A glutamate on one strand of the Mycoplasmatota 10 kDa chaperonin marks the site explored here. Close by lie an arginine and a long loop that mixes charged and hydrophobic side chains. The binder is a nanobody of 116 residues.

Target sequence: MLKALNDRILIRKTELEKPNEKEIYMPVLKENYYEVVEASCGQGLVEVGDIVVVKKEQLYQIYHEGKEYYVVKKDDILAKLVK

Starting nanobody: EVQLVESGGGLVQAGGSLRLFCAASGFTFSSYWMAWLRQAPGKRREWVALIYIGGFADYADSVKDRFTISRDNAKNTVSLQMNSLKPEDTAIYFCARVDDGKPDLWGQGTQVTVSS

Structure prediction before any mutation:
């Protein structure tokens, strides 16, 4: 399990993959919207399951166990969705 | 052991409502996105609704404001409240587990038939 360090959090994109032509896709949360998946360094700013807005250029992309993740500094989080 | 089981389908008049349920077992339900998809005979399968692990949701334009997806992590269930049903909503509805942006586990589906 990955843990982000040094005031960083681990996030993943909210987009669906488009693996084949046999499905009709629906709109999902747009680019710049990411779901928090690991936030031990979030410290009351964000928690797992939050949807945050970030700039793509502020992200460091990683692959772990064949899955795509991103690391971002908490200071580079622009906003989060609230209910 | 790992499975999704849909229920709640049936026949309903246009303008009516149905609530679908999906029971999940054998995996850490709270860690996955969940979705409803549907397929009418002779048509492509389409995404209907997606719910993220924190409870936010996305919907197909054709069902926005009529359908509501929700999840109960304590009971390992996802549900779809379908209101103002139309004949074009007639389909087999599938519950799916979504990992890395794609479905990797499906239920057997439940039939919804909307008559005029």
């Amino acid at each position: 399990m990955l843990k982000a360090l040094n005031d960083r959090i681990l996030i993943r994109k909210t987009e669906l993959e488009k693996p084949n032509e046999k499905e009709i896709y629906m709109p999902v949360l747009k680019e710049n919207y990411y779901e928090v998946v690991e936030a031990s360094c979030g410290q009351g700013l964000v928690e797992v399951g939050d949807i945050v807005v970030v700039k793509k250029e502020q992200l460091y992309q990683i692959y772990h166990e064949g899955k795509e993740y991103y690391v971002v500094k908490k200071d580079d989080i622009l906003a989060k969705l609230v209910k | 052991e790992v499975q999704l089981v849909e229920s709640g389908g049936g026949l309903v008049q246009a303008g009516g409502s149905l609530r679908l349920f999906c029971a999940a077992s054998g995996f850490t339900f709270s860690s996955y996105w969940m979705a409803w998809l549907r397929q009418a005979p002779g048509k492509r399968r389409e995404w209907v609704a997606l719910i993220y692990i924190g409870g936010f949701a996305d919907y197909a334009d054709s069902v926005k404001d009529r359908f509501t997806i929700s999840r109960d992590n304590a009971k390992n269930t996802v549900s779809l409240q379908m209101n103002s049903l139309k004949p074009e909503d007639t389909a087999i509805y599938f519950c799916a587990r979504v990992d890395d942006g794609k479905p990797d586990l499906w239920g057997q589906g439940t039939q919804v038939t909307v008559s005029s």

Every structure and outcome below is a computer model's prediction, and none has been measured. Residues are numbered sequentially along each chain, without an antibody numbering scheme.

At the start, the nanobody's framework residues 44 to 47 lie along the target loop around Ile24. Its CDR1 and CDR2 loops meet that glutamate, Glu35, while CDR3 reaches the target's Glu17 and Lys67. Each design mutates the incumbent, the best nanobody so far, and is compared with it.

## Methionine and phenylalanine in CDR2

What happens on changing isoleucine 53 to methionine and tyrosine 59 to phenylalanine?

Prediction: Computed binding goes up, and this design becomes the incumbent. Met53 keeps the backbone hydrogen bond and packing with the target's Glu35, though it loses touch with Gly49 in this model. Phe59, like the tyrosine, only grazes the target's Met26 and Pro27. The contacts offer no clear explanation, and neither mutation can be credited alone.

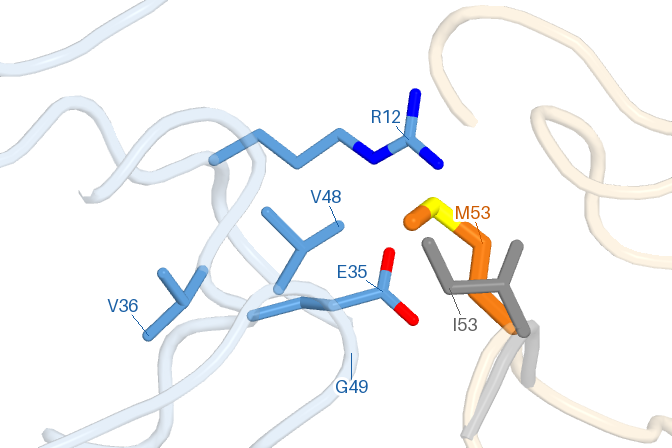
Isoleucine 53 to methionine near Arg12, Glu35 and Gly49, with the old side chain gray, the new one orange and target residues blue. The close-ups each come from a single predicted structure, whose polar contacts are dashed; a bond that most other predictions lack is treated as absent in the text.

## Tryptophan at 101

How does CDR3 respond to changing glycine 101 to tryptophan?

Prediction: The design ranks far worse. Gly101 makes a backbone-to-backbone hydrogen bond with the target's Glu17. Tryptophan gives that up to lie against Lys13, Glu15 and Leu16, bonding to the Glu15 backbone instead. The whole nanobody shifts, which suggests that the ring finds room only by disturbing the fit.

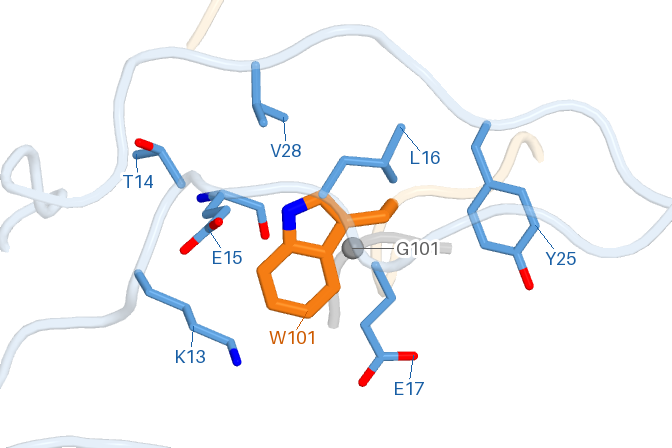
Glycine 101 to tryptophan, with target residues Lys13, Glu15, Leu16 and Glu17.

## Serine at 100

What about aspartate 100 to serine, also in CDR3?

Prediction: Computed binding is essentially unchanged, so the incumbent stays. Asp100 rests against the target's Lys67 but sits near the like-charged Glu17. Serine removes the charge and has little contact with either. Relief from repulsion may be offset by lost packing.

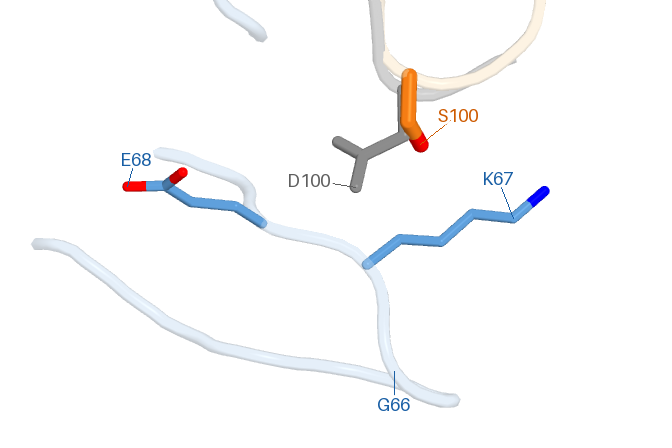
Aspartate 100 to serine, beside the target's Lys67 and Glu68.

## Arginine at 53

What does methionine 53 to arginine do in CDR2?

Prediction: Binding is expected to be much weaker. Arginine keeps methionine's contacts with the target's Glu35, adding a salt bridge to it and a hydrogen bond to the Val36 backbone. But it also brings positive charge close to the target's Arg12, and the nanobody's Trp47 loses its backbone bond to Ile24. Repulsion and bulk may outweigh the new bridge.

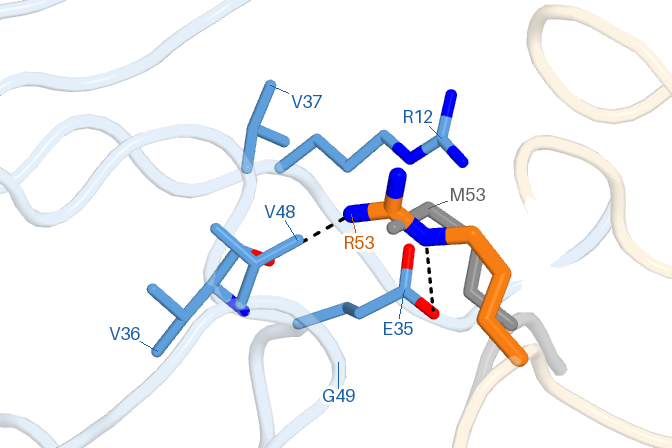
Methionine 53 to arginine, with target residues Arg12, Glu35 and Val36.

## Histidine and glutamine in CDR2

How does the nanobody fare with glycine 54 to histidine and phenylalanine 56 to glutamine?

Prediction: It ranks far worse, and the model cannot place it reliably. In the incumbent, the Gly54 backbone bonds to the target's Lys83, while Phe56 nestles against Ile51, Leu81, Val82 and Lys83. Polar glutamine probably suits that largely hydrophobic patch poorly, but the histidine could also be responsible.

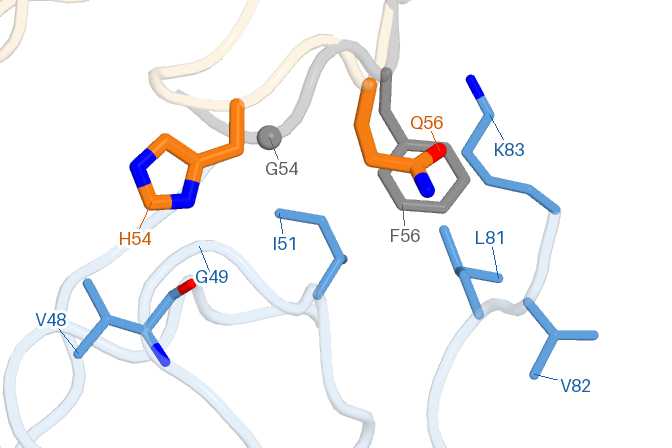
Glycine 54 to histidine and phenylalanine 56 to glutamine, near the target's Ile51, Leu81, Val82 and Lys83.

## Serine at 33

What follows from tryptophan 33 to serine in CDR1?

Prediction: Computed binding drops sharply. Trp33 covers the target's Lys13, Thr14 and Glu35, and its ring NH can donate the hydrogen bond to Glu35. Serine just brushes Arg12 and Glu35, and framework contacts with the target's Ile24 are also lost. The large ring appears to help seat the whole nanobody.

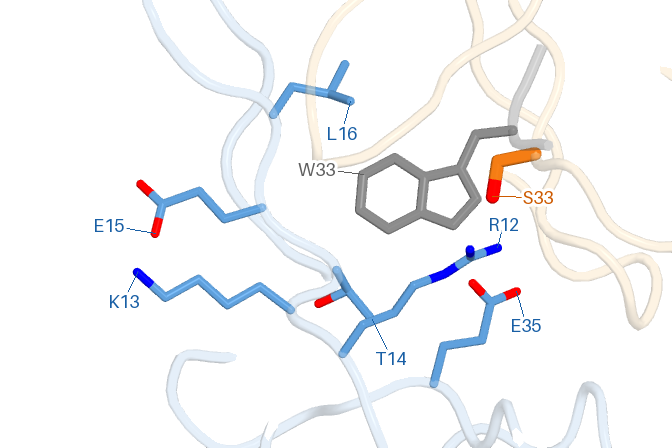
Tryptophan 33 to serine, with target residues Arg12, Lys13, Thr14 and Glu35.

## Aspartate at 101

What is the effect of glycine 101 to aspartate?

Prediction: This mutation is expected to hurt badly. The backbone bond to the target's Glu17 survives, and the side chain adds packing with Leu16 and Glu17, so lost contacts do not explain the result. An acid may be unwelcome beside Glu17, but given the tryptophan result, the loop may simply need glycine's small size or flexibility.

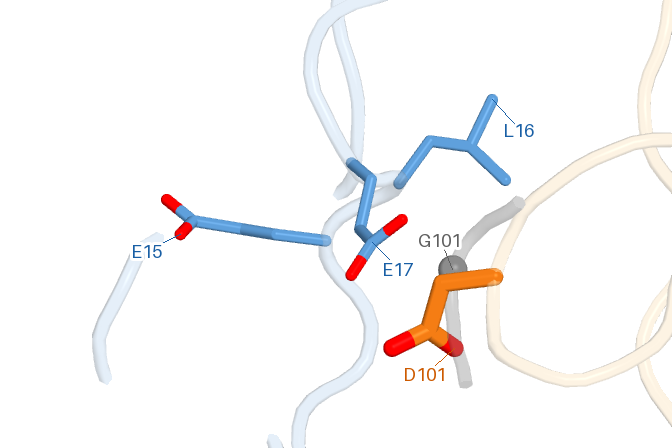
Glycine 101 to aspartate, beside the target's Glu15, Leu16 and Glu17.

## Tyrosine at 53

Where does methionine 53 to tyrosine leave the design?

Prediction: It ranks far below the incumbent, with no dependable bound structure. Methionine lies against the target's Glu35 with its backbone bonded there. A rigid ring may be too bulky for this spot, as arginine may have been.

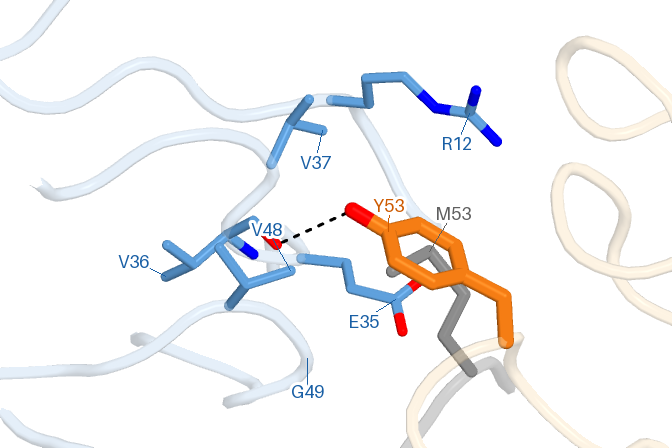
Methionine 53 to tyrosine, near the target's Arg12, Glu35 and Gly49.

## Asparagine at 52

What comes of tyrosine 52 to asparagine in CDR2?

Prediction: The design is predicted to bind much more weakly. Tyr52 packs against the target's Thr14 and Leu29 and bonds to the Thr14 backbone. The shorter asparagine instead forms hydrogen bonds with Glu35 and the Gly49 backbone. These polar contacts apparently cannot replace the ring's reach and packing.

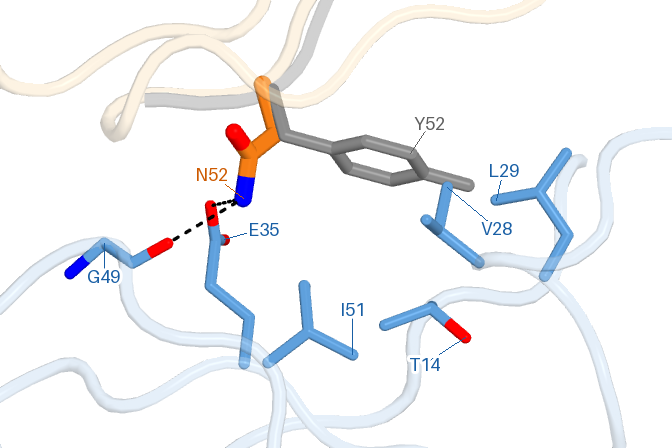
Tyrosine 52 to asparagine, with target residues Thr14, Leu29, Glu35 and Gly49.

## Glycine and leucine in CDR3

What if we combine valine 98 to glycine with glycine 101 to leucine?

Prediction: The pair ranks far worse, and the model settles on no trustworthy arrangement. Val98 only skims the target's Leu16, though it may support the shape of CDR3. Leucine adds bulk where Gly101 meets the target's Glu17. That fits the earlier results at 101, but the two effects cannot be separated.

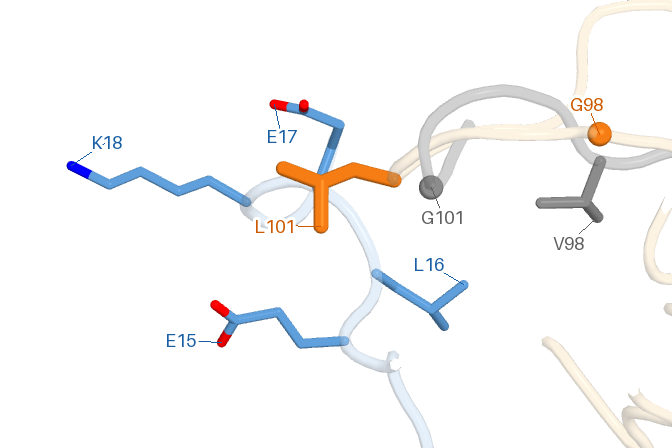
Valine 98 to glycine and glycine 101 to leucine, overlaid on the incumbent's pose near the target's Leu16 and Glu17.

## Arginine and serine in CDR3

How do aspartate 99 to arginine and glycine 101 to serine work together?

Prediction: Computed binding falls steeply. Asp99 forms a salt bridge with the target's Lys67, and arginine replaces it with a like-charge encounter, although the nanobody's Asp100 takes over the bridge. Ser101 keeps the backbone bond to Glu17, packs against Leu16 and bonds to the Glu15 backbone. Charge reversal is a plausible cause, but so is losing the glycine.

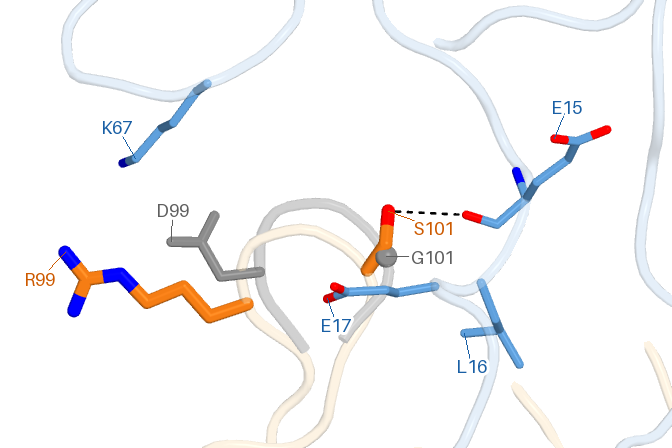
Aspartate 99 to arginine and glycine 101 to serine, with the target's Glu15, Glu17 and Lys67.

## Tryptophan at 100

What happens with aspartate 100 to tryptophan?

Prediction: Computed binding is stronger, and this design takes over as incumbent. Where aspartate touches the target's Lys67 and sits close to Glu17, tryptophan spreads across Arg12, Lys67, Glu68 and Tyr69. A broad ring suits the long carbon chains of arginine and lysine. Since removing the charge with serine made little difference, the added packing probably accounts for the gain.

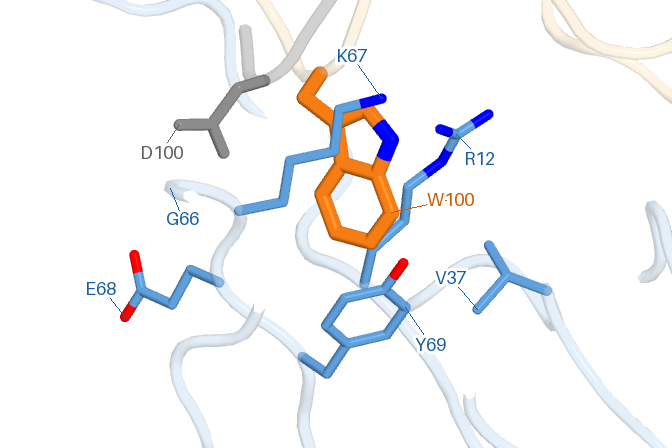
Aspartate 100 to tryptophan, with target residues Arg12, Lys67, Glu68 and Tyr69.

## Serine at 53

Does methionine 53 to serine change the picture?

Prediction: The design ranks about level, and the incumbent is kept. Serine retains the backbone bond to the target's Glu35 and trades packing against Glu35 and Gly49 for hydrogen bonds with Arg12 and Glu35. The exchange seems roughly even, so this position apparently accepts a small polar side chain.

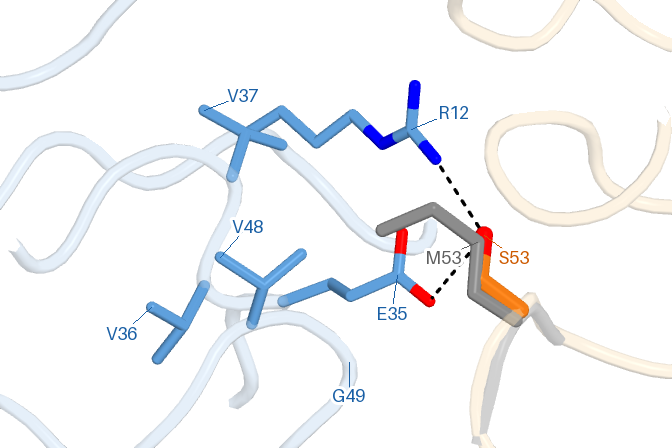
Methionine 53 to serine, beside the target's Arg12, Glu35 and Gly49.

## Aspartate at 33, serine at 53

What does pairing tryptophan 33 to aspartate with methionine 53 to serine give?

Prediction: Binding is expected to weaken greatly, and the complex cannot be modelled with confidence. Ser53 was neutral alone, which points toward Asp33. It removes the ring that covers the target's Arg12, Lys13 and Thr14, and would put a negative charge near Glu35.

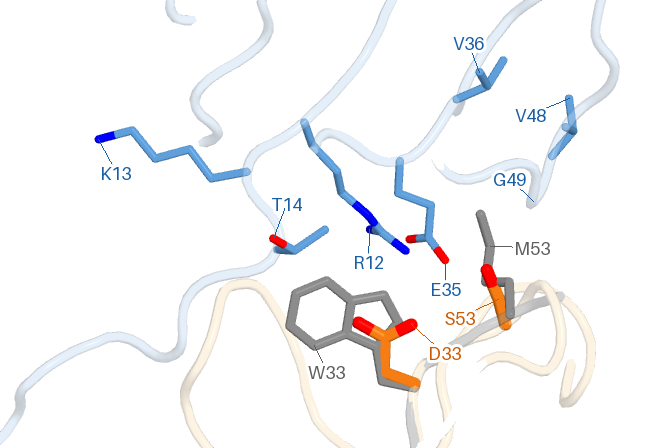
Tryptophan 33 to aspartate and methionine 53 to serine, overlaid on the incumbent's pose near the target's Arg12, Thr14 and Glu35.

## Tyrosine at 33

And tryptophan 33 to tyrosine, one aromatic for another?

Prediction: This design ranks far worse too, leaving the nanobody's placement uncertain. Tyrosine has a smaller ring and holds its hydrogen-bond donor in a different place. It may be unable both to cover the target's Arg12 to Thr14 and to bond with Glu35 as tryptophan does.

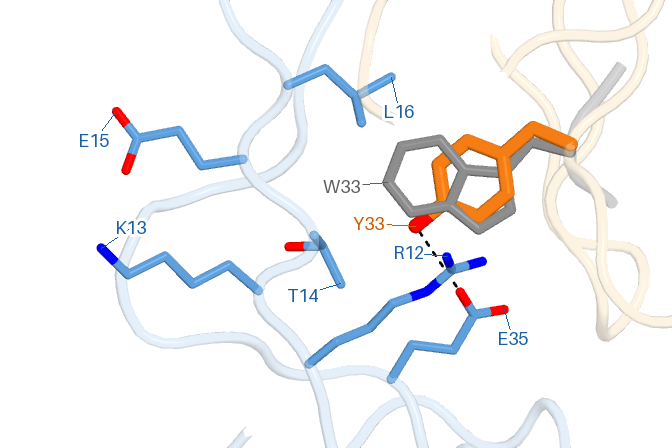
Tryptophan 33 to tyrosine, with target residues Arg12, Lys13, Thr14 and Glu35.

## Serine at 50

What is the result of leucine 50 to serine in CDR2?

Prediction: Computed binding goes down a long way. Leu50 sits against the target's hydrophobic Leu16 and Met26, whereas serine hardly reaches Leu16. The nanobody's Trp47 also loses its hydrogen bond to the target's Glu23. A small polar residue probably leaves this greasy patch underfilled.

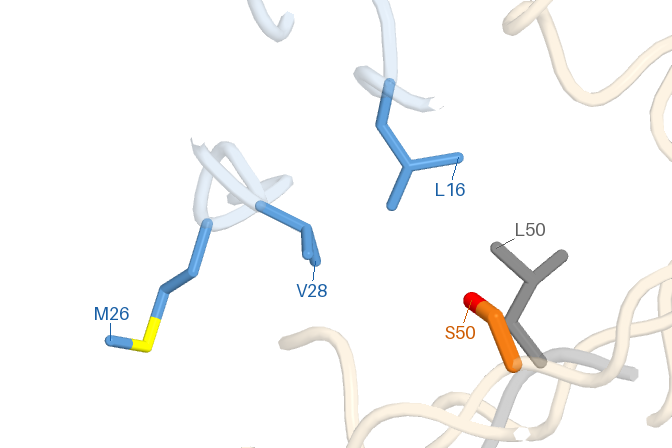
Leucine 50 to serine, near the target's Leu16, Met26 and Val28.

## Lysine at 54, serine at 101

How about glycine 54 to lysine together with glycine 101 to serine?

Prediction: The pair is predicted to bind more weakly. Lys54 keeps glycine's backbone bond to the target's Lys83 and adds salt bridges with the target's Glu47 and Asp50. Ser101 again keeps the Glu17 bond while contacting Glu15 and Leu16. These added contacts do not explain the decline. Losing Gly101 is a reasonable suspect, though neither mutation is tested alone.

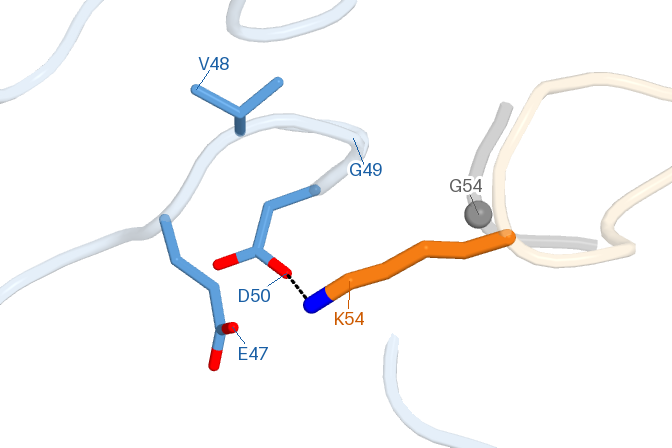
Glycine 54 to lysine, with target residues Glu47, Gly49 and Asp50.

## Glutamate and leucine in CDR2

What do aspartate 58 to glutamate and phenylalanine 59 to leucine bring?

Prediction: This design is expected to bind more tightly, and it becomes the incumbent. Glu58 still packs against the target's Val28 but lacks aspartate's hydrogen bond to the Leu29 backbone. Leu59 only grazes the target's Met26, which the nanobody's Leu50 no longer packs against. The contacts do not account for the gain, and credit belongs to the pair.

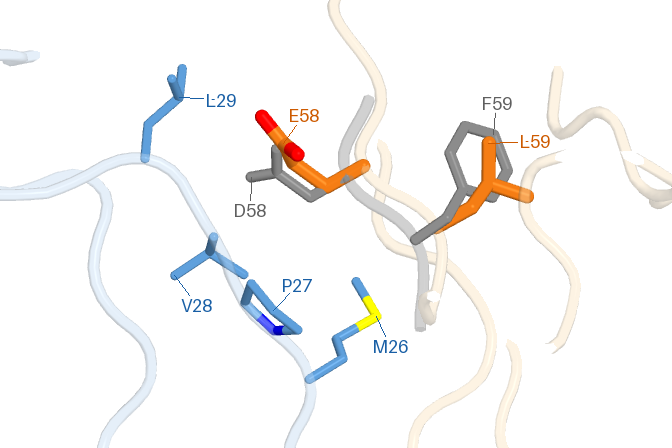
Aspartate 58 to glutamate and phenylalanine 59 to leucine, beside the target's Met26, Val28 and Leu29.

## Glutamate at 52

What does tyrosine 52 to glutamate do?

Prediction: Computed binding is far weaker, with no reliable docking position. In the incumbent, Tyr52 packs against the target's Thr14, Leu29 and Ile51 and bonds to the backbones of Thr14 and Leu29. Like asparagine, glutamate lacks the ring for that packing, and its charge may also clash with the target's Glu35.

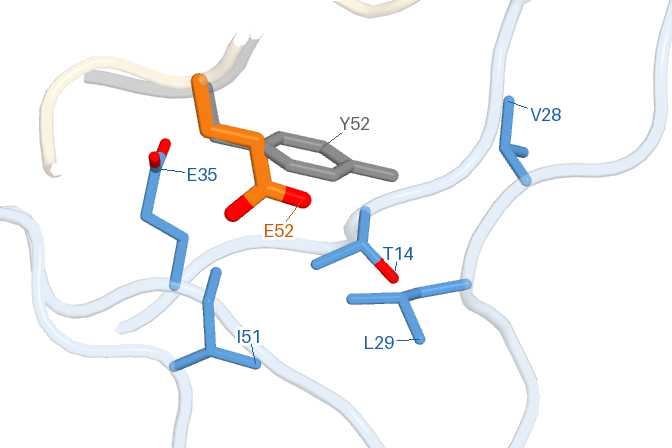
Tyrosine 52 to glutamate, overlaid on the incumbent's pose near the target's Thr14, Leu29, Glu35 and Ile51.

## What this target wants

The best design carries isoleucine 53 to methionine, aspartate 58 to glutamate, tyrosine 59 to leucine and aspartate 100 to tryptophan. It is predicted to bind far more tightly than the starting nanobody, with a confidently modelled interface.

Final nanobody: EVQLVESGGGLVQAGGSLRLFCAASGFTFSSYWMAWLRQAPGKRREWVALIYMGGFAELADSVKDRFTISRDNAKNTVSLQMNSLKPEDTAIYFCARVDWGKPDLWGQGTQVTVSS

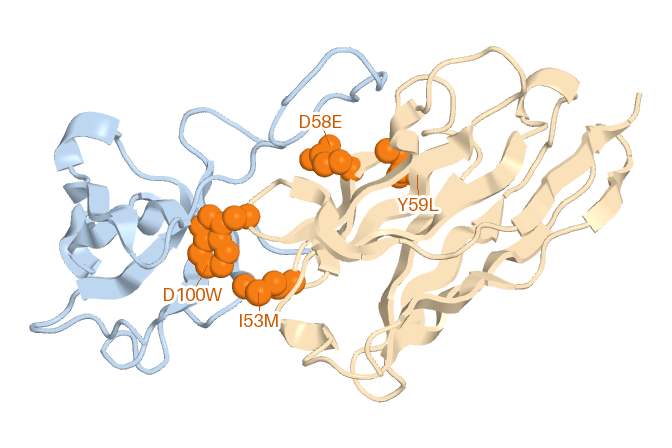
The final complex, with the target pale blue, the nanobody pale orange and side chains that differ from the start as orange spheres.

The predictions favor large rings and hydrophobic packing at specific nanobody positions: tryptophan at 33 over the target's Thr14 and Glu35, tyrosine at 52 against Thr14 and Leu29, leucine at 50 against Leu16, and tryptophan at 100 across Arg12, Lys67 and Tyr69. They also favor glycine at 101, beside the target's Glu17.

Paired mutations give weaker support for keeping Phe56 on the hydrophobic patch around the target's Leu81, keeping Asp99 opposite Lys67, and adopting Glu58 with Leu59. Framework residues 44 to 47 hold the target's loop around Ile24, but their side chains remain untested. Position 53 accepts methionine or serine.

The predictions argue against arginine or tyrosine at 53, against any tested side chain at 101, and against replacing Trp33, Leu50 or Tyr52. In these models, a new salt bridge or hydrogen bond is no guarantee of stronger predicted binding, and the one gain traced to a single mutation comes with broader packing.